Client: My target is a carrier domain-containing protein, possibly just one domain of it: MASETLVHSADPVDQHLVTVLQGKFEVAPEDIRPAATLEDLGLDSLAAVELYVTLQEQWQVPLDDSEANIGLTVQQVRDTVHRLRADSAGQGGTA

The starting binder is a nanobody: QWQLVESGGGLVQAGGSLRLSCTASGFTLSVYPVGWYRQTAGNEREWVALILPSGGTQYADSVKGRFTISRDNAKNTVYLQMNSLKPEDTAVYYCTALGRRPRRPGERYWGQGTPVTVSS

Computed backbone of the complex, before any changes:
């Protein structure tokens, strides 16, 4: 695949991340690439925290908002959510 | 009802200091991320500083070393101490808190703003 953006990904985490970045943070979808930092996408530090809170609630994973910073890449964010989802799946369900 | 009220703005000469306050009513401010933003006429709001429930802080490069964000839990208030003020710090300053609700995580609650004018 020649495209580096997440826009065409079939992965549900990628799809949600694109939706949030476009909708809440007005990021152009063509800019949402694995190597792009949150700062590259135009997020400030409170926006990075807001992104983490949003992901934490959507995926029911224990993202640490003290680790949210504008130097994180899209790749790092998506990998962290996937890792925590795998951990949470082993810990059981909820109502 | 959740409300934030900013205060402490005013007119000050360059090199001077001001302390802004952001007081919450209807909720406990210390359990939410809180940020300060500022806005000049015709521009979008610019992030200035944040404080986390843990007490961790971050600052925009333009204010680092001059501004300090802090919290007084007994007064349900977050402060922005602004030292060595410059004319380019002239703006309306807003505080915001990231609320947590099941359907709207990270929803922002804004105050009305407090104007700061730094004269040269």
């Amino acid at each position: 695949m020649a495209s580096e953006t997440l826009v065409h990904s079939a992965d549900p985490v990628d799809q949600h991340l694109v939706t949030v970045l476009q909708g809440k943070f007005e990021v152009a979808p063509e800019d949402i690439r694995p190597a792009a930092t949150l700062e590259d996408l135009g997020l400030d530090s409170l926006a990075a925290v807001e992104l983490y809170v949003t992901l934490q609630e959507q995926w029911q994973v224990p993202l640490d908002d003290s680790e949210a910073n504008i130097g994180l890449t899209v790749q790092q964010v998506r990998d962290t959510v996937h890792r925590l989802r795998a951990d949470s799946a082993g810990q059981g369900g909820t109502a | 009802q959740w409300q934030l009220v900013e205060s402490g703005g005013g007119l000050v000469q360059a090199g001077g200091s001001l302390r802004l306050s952001c007081t919450a009513s209807g909720f406990t401010l210390s359990v939410y991320p809180v940020g300060w933003y500022r806005q000049t006429a015709g521009n979008e709001r610019e992030w200035v500083a944040l404080i986390l429930p843990s007490g961790g802080t971050q600052y925009a490069d333009s204010v680092k070393g001059r501004f300090t964000i802090s919290r007084d839990n007994a007064k349900n208030t977050v402060y922005l101490q602004m030292n060595s003020l410059k004319p380019e710090d002239t703006a309306v300053y807003y505080c915001t808190a990231l609320g947590r609700r099941p359907r709207r995580p990270g929803e922002r609650y804004w105050g009305q703003g407090t104007p700061v004018t730094v004269s040269s």

How does it sit on the target?

Consultant: It covers a mostly helical patch. Numbering each chain sequentially, with no antibody scheme, the binder's framework Tyr37 hydrogen-bonds to target Asp44 and rests against Leu46, while framework Trp47 lies against Asp44 and Ser45. Pro33 in CDR1 meets target Val49. In CDR2, Leu50 covers target Ser45 and Leu46, Leu52 touches Val49 and Ser66, and Gln58 hydrogen-bonds to Ser45. In CDR3, Leu98 lies across target Leu46, Val49 and Glu50, while Arg100 and Arg108 form salt bridges with Glu57 and Glu50, respectively. All the structures and outcomes here come from computation, not measurement.

Client: The first round edits the binder with Gln58Thr and Arg108Val. What happens?

Consultant: Predicted binding is greatly reduced. No reliable pose emerges, so the new contacts are unknown. The shorter threonine may not reach target Ser45, and valine cannot form a salt bridge with target Glu50, but the pair's effects can't be separated.

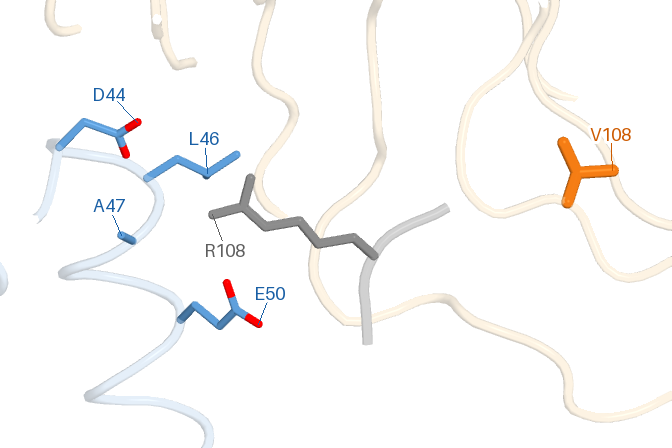
Arg108Val overlaid on the earlier pose near target Leu46 and Glu50, with the old side chain gray, the new one orange and target residues blue. Only one of the repeated predictions is pictured each time, with dashes for its possible hydrogen bonds; the discussion ignores those that don't recur across predictions.

Client: What about Gly35Val, in CDR1?

Consultant: Computed binding goes down sharply. Binder Gly35 only grazes target Leu46, and the valine variant can't be placed with confidence. Glycine has no side chain, so my inference is that it leaves room for Leu46 that a branched side chain would take away.

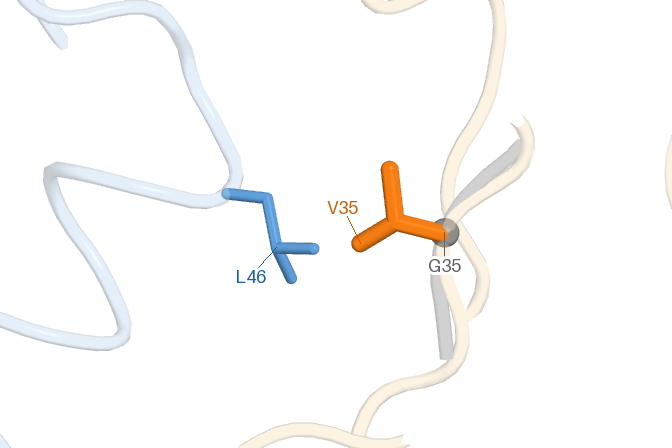
Gly35Val laid onto the earlier pose beside target Leu46.

Client: And Gly35Arg at the same position?

Consultant: It is predicted to bind far more weakly, with no dependable pose. Arginine is flexible and charged where valine is compact and nonpolar, so their shared result suggests that added bulk near target Leu46 is the trouble.

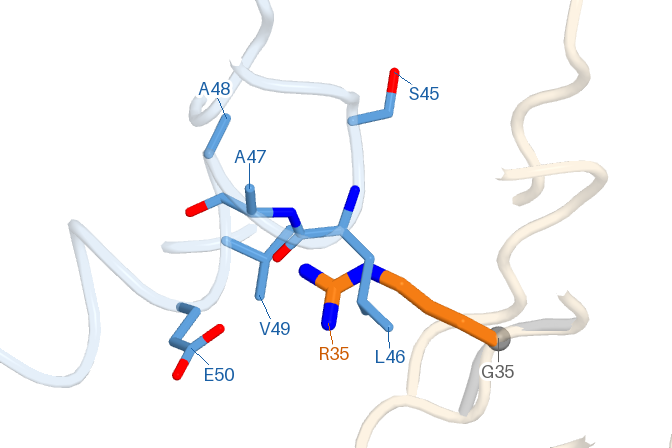
Gly35Arg on the earlier pose, with target residues Ser45 through Glu50.

Client: How does Arg108Tyr fare?

Consultant: The modelled interaction gets much weaker, and the binder's placement becomes uncertain. Tyrosine is large but uncharged, so it cannot replace the salt bridge to target Glu50. This edit stands alone, which shows that position 108 matters to the prediction, probably through its charge.

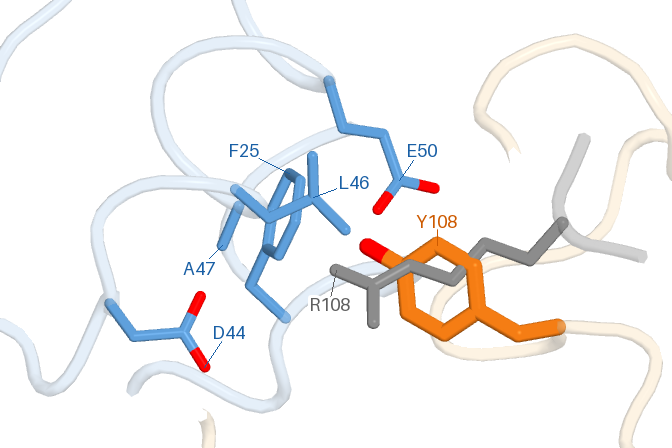
Arg108Tyr superimposed on the earlier pose, near target Phe25, Leu46 and Glu50.

Client: What does Leu98Phe with Arg108Lys do?

Consultant: The pair is predicted to be strongly deleterious, and it yields no trustworthy contacts. Lysine keeps the positive charge that suits target Glu50. Phenylalanine puts a rigid ring where leucine fits against target Leu46, Val49 and Glu50, so crowding is plausible, though this round alone can't assign blame.

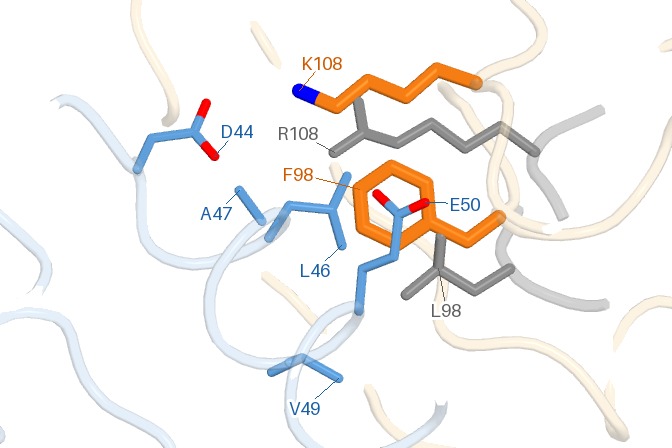
Leu98Phe and Arg108Lys with target Leu46, Val49 and Glu50.

Client: And Leu50Phe with Arg100Leu?

Consultant: Computed binding falls a long way, leaving no clear pose. A ring at binder position 50 may be too large for the space over target Ser45 and Leu46, and leucine at 100 gives up the charge that pairs with target Glu57. Either could be responsible.

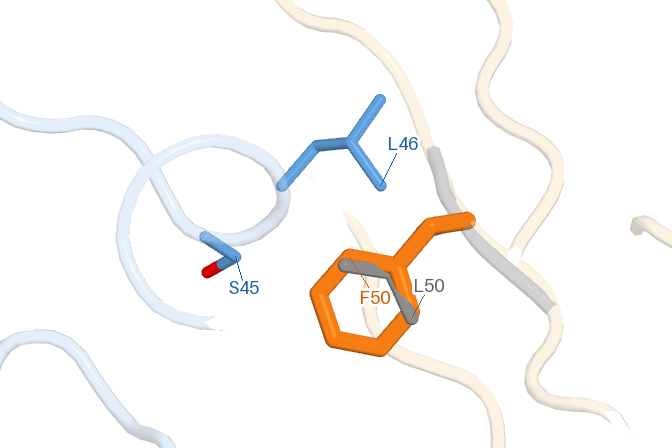
Leu50Phe laid onto the earlier pose at target Ser45 and Leu46.

Client: Next is Pro33Gln with Pro105His.

Consultant: Predicted binding is much reduced, so the starting design remains the current lead. Binder Pro33 sits against target Val49, while Pro105 in CDR3 just brushes target Lys24. The variant has no reliable pose. Proline restricts the backbone, so replacing these could loosen the loops as well as alter their contacts.

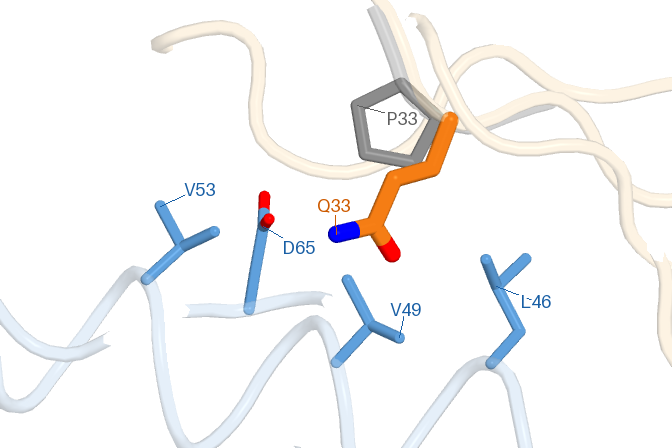
Pro33Gln on the earlier pose, among target Leu46, Val49, Val53 and Asp65.

Client: What about Leu98Ile with Arg100Lys?

Consultant: The modelled interaction gets stronger, and both edits enter the current lead. Binder Ile98 keeps target Leu46 and Glu50 but drops leucine's contact with Val49. Lys100 loses the salt bridge to target Glu57 and finds no steady partner. These contacts don't explain the gain.

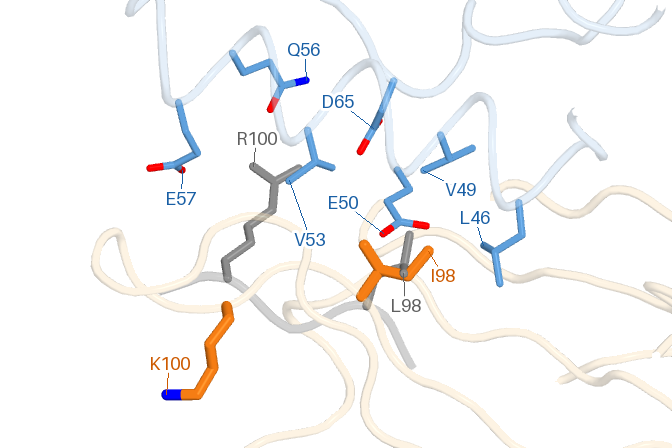
Leu98Ile and Arg100Lys with target Leu46, Val49, Glu50 and Glu57.

Client: What if Ile98Leu puts the leucine back?

Consultant: Computed binding goes down, so Ile98 stays. Leucine regains target Val49 alongside Leu46 and Glu50, which shows that a wider contact need not be a better one. This round isolates a preference for isoleucine, perhaps because branching nearer the backbone steadies the base of CDR3.

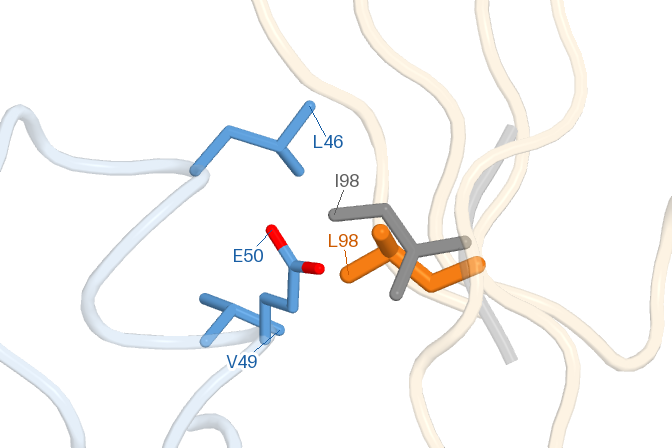
Ile98Leu against target Leu46, Val49 and Glu50.

Client: How about Lys100Arg with Arg103Gly?

Consultant: This variant is predicted to bind more tightly and becomes the current lead. Where lysine has no lasting contact, binder Arg100 forms salt bridges with target Glu57 and Asp65, hydrogen-bonds to Gln56 and leans on Val53. Arginine's broad charged head suits such an acidic patch. Position 103, also in CDR3, has no steady target contact before or after, but glycine could change the loop's shape, so neither edit gets sole credit.

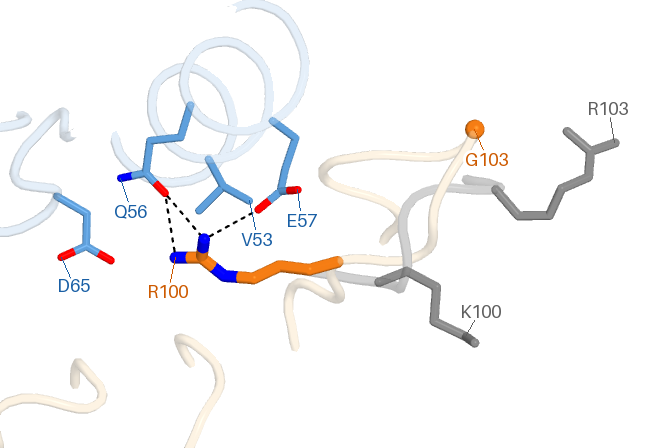
Lys100Arg and Arg103Gly with target Val53, Gln56, Glu57 and Asp65.

Client: And Gly106Thr, further along CDR3?

Consultant: It is predicted to be beneficial and is carried forward. The backbone hydrogen bond to target Lys24 persists, and threonine adds a hydrogen bond to target Glu57. Elsewhere, binder Ile98 loses contacts it has in the previous lead with target Val49 and Val53, and Arg100 comes off Val53. The new polar contact seems to outweigh those losses.

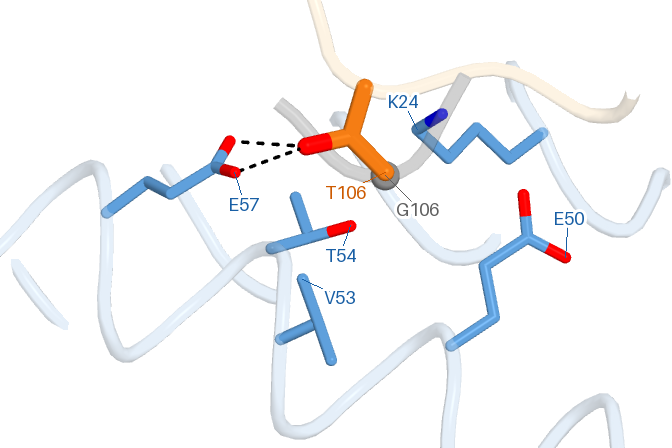
Gly106Thr near target Lys24, Thr54 and Glu57.

Client: What comes of Pro33Leu with Leu52Ile?

Consultant: The modelled interaction gets far weaker. Binder Leu33 extends beyond target Val49 to Leu46 and Glu50, but Ile52 keeps only Ser66, losing Val49 and Asp65. Binder Trp47 and Thr96 gain contact with target Leu46 as Arg108 loses it. The Arg100 salt bridge to Glu57 and the Thr106 backbone bond to Lys24 also vanish. I infer that the binder shifts, trading useful polar contacts for extra packing.

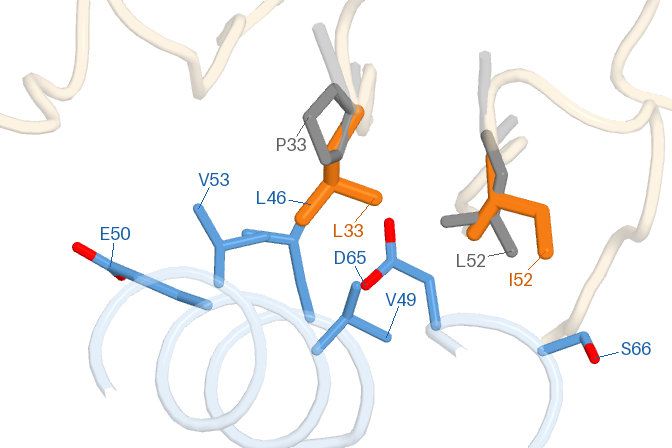
Pro33Leu and Leu52Ile with target Leu46, Val49, Glu50, Asp65 and Ser66.

Client: What about Leu50Arg?

Consultant: Predicted binding is severely reduced, and no convincing pose remains. Binder Leu50 offers a nonpolar surface to target Ser45 and Leu46. Arginine would probably bury a long, charged side chain there, a poor fit even on a target with acidic residues nearby.

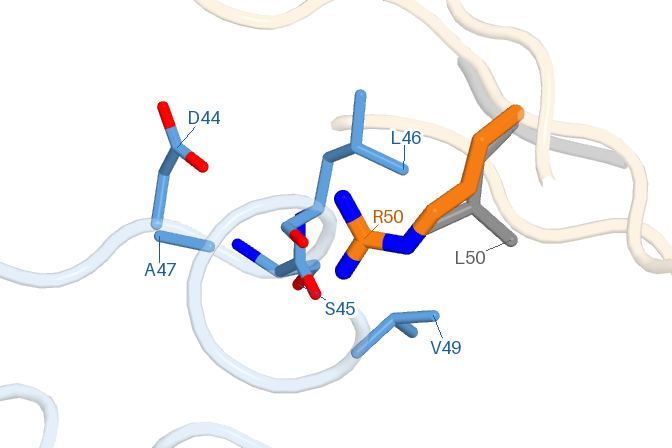
Leu50Arg overlaid on the earlier pose near target Asp44, Ser45 and Leu46.

Client: And Arg108Lys by itself?

Consultant: It is predicted to be roughly neutral, and the current lead keeps arginine. Lysine makes the same salt bridge to target Glu50 and likewise lies along Leu46 and Glu50, while binder Ile98 picks up Val49. Either long, positive side chain seems to serve. That points toward Leu98Phe as the problem in the earlier pair, although the surrounding sequence differs.

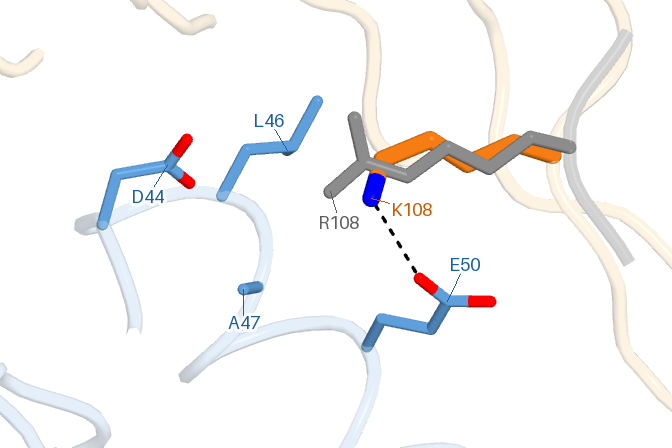
Arg108Lys beside target Leu46 and Glu50.

Client: How does Pro33Ala do?

Consultant: Computed binding drops steeply. Proline rests against target Val49, whereas alanine only skims Val49 and Leu46. The ring probably supplies both a close nonpolar fit and a constraint on CDR1, which a methyl group cannot match.

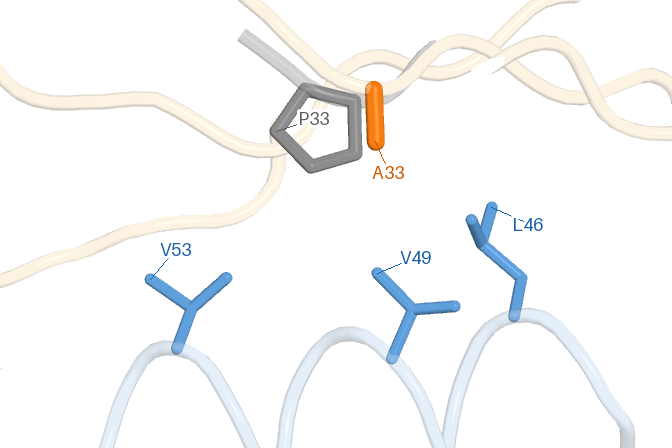
Pro33Ala with target Leu46, Val49 and Val53.

Client: What about Gly35Glu with Thr106Tyr?

Consultant: Together they are predicted to be highly deleterious, and neither is kept. The pose is too uncertain to give contacts. Glutamate adds bulk and charge near target Leu46, where valine and arginine also fare badly. Tyrosine may be too long to reproduce threonine's hydrogen bond to target Glu57, but its own effect is unresolved.

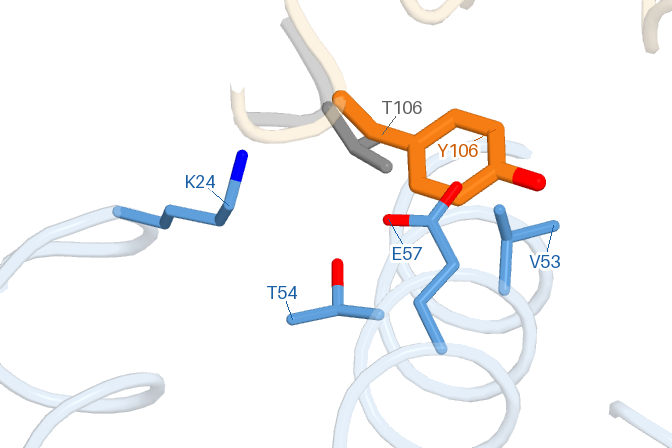
Thr106Tyr laid onto the earlier pose near target Lys24, Val53, Thr54 and Glu57.

Client: Which design ranks best overall?

Consultant: The one carrying Leu98Ile, Arg103Gly and Gly106Thr, with arginine back at 100. It has a confidently modelled interface and is predicted to bind far more tightly than the start: QWQLVESGGGLVQAGGSLRLSCTASGFTLSVYPVGWYRQTAGNEREWVALILPSGGTQYADSVKGRFTISRDNAKNTVYLQMNSLKPEDTAVYYCTAIGRRPGRPTERYWGQGTPVTVSS

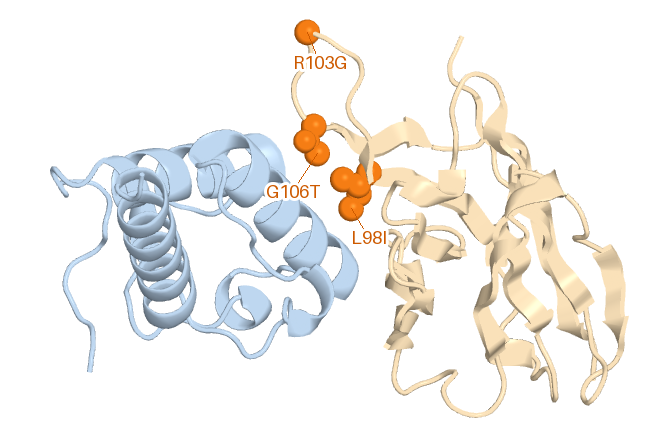
The whole final complex, with the target pale blue, the binder pale orange and the side chains that differ from the start as orange spheres.

Client: So what does this target want from a binder?

Consultant: The predictions favor a closely fitted, nonpolar center around target Leu46 and Val49. On the binder, that means proline at 33, glycine at 35, leucine at 50 and isoleucine at 98. Leu52 also sits there, though it is only edited as part of a pair. Binder Tyr37 and Trp47 cover target Asp44 and its neighbors, with no alternatives tested.

Around that center, they favor partners for the target's acidic residues: arginine or lysine at 108 for Glu50, and arginine at 100 and threonine at 106 for Glu57, with the backbone at 106 bonding to Lys24. Glycine at 103 belongs to the best design, but its separate value is unknown.

They disfavor bulk at 35, a positive charge at 50, an uncharged residue at 108 and replacing Pro33. Aromatic rings at 50, 98 and 106 also look risky, though that evidence comes only from paired edits.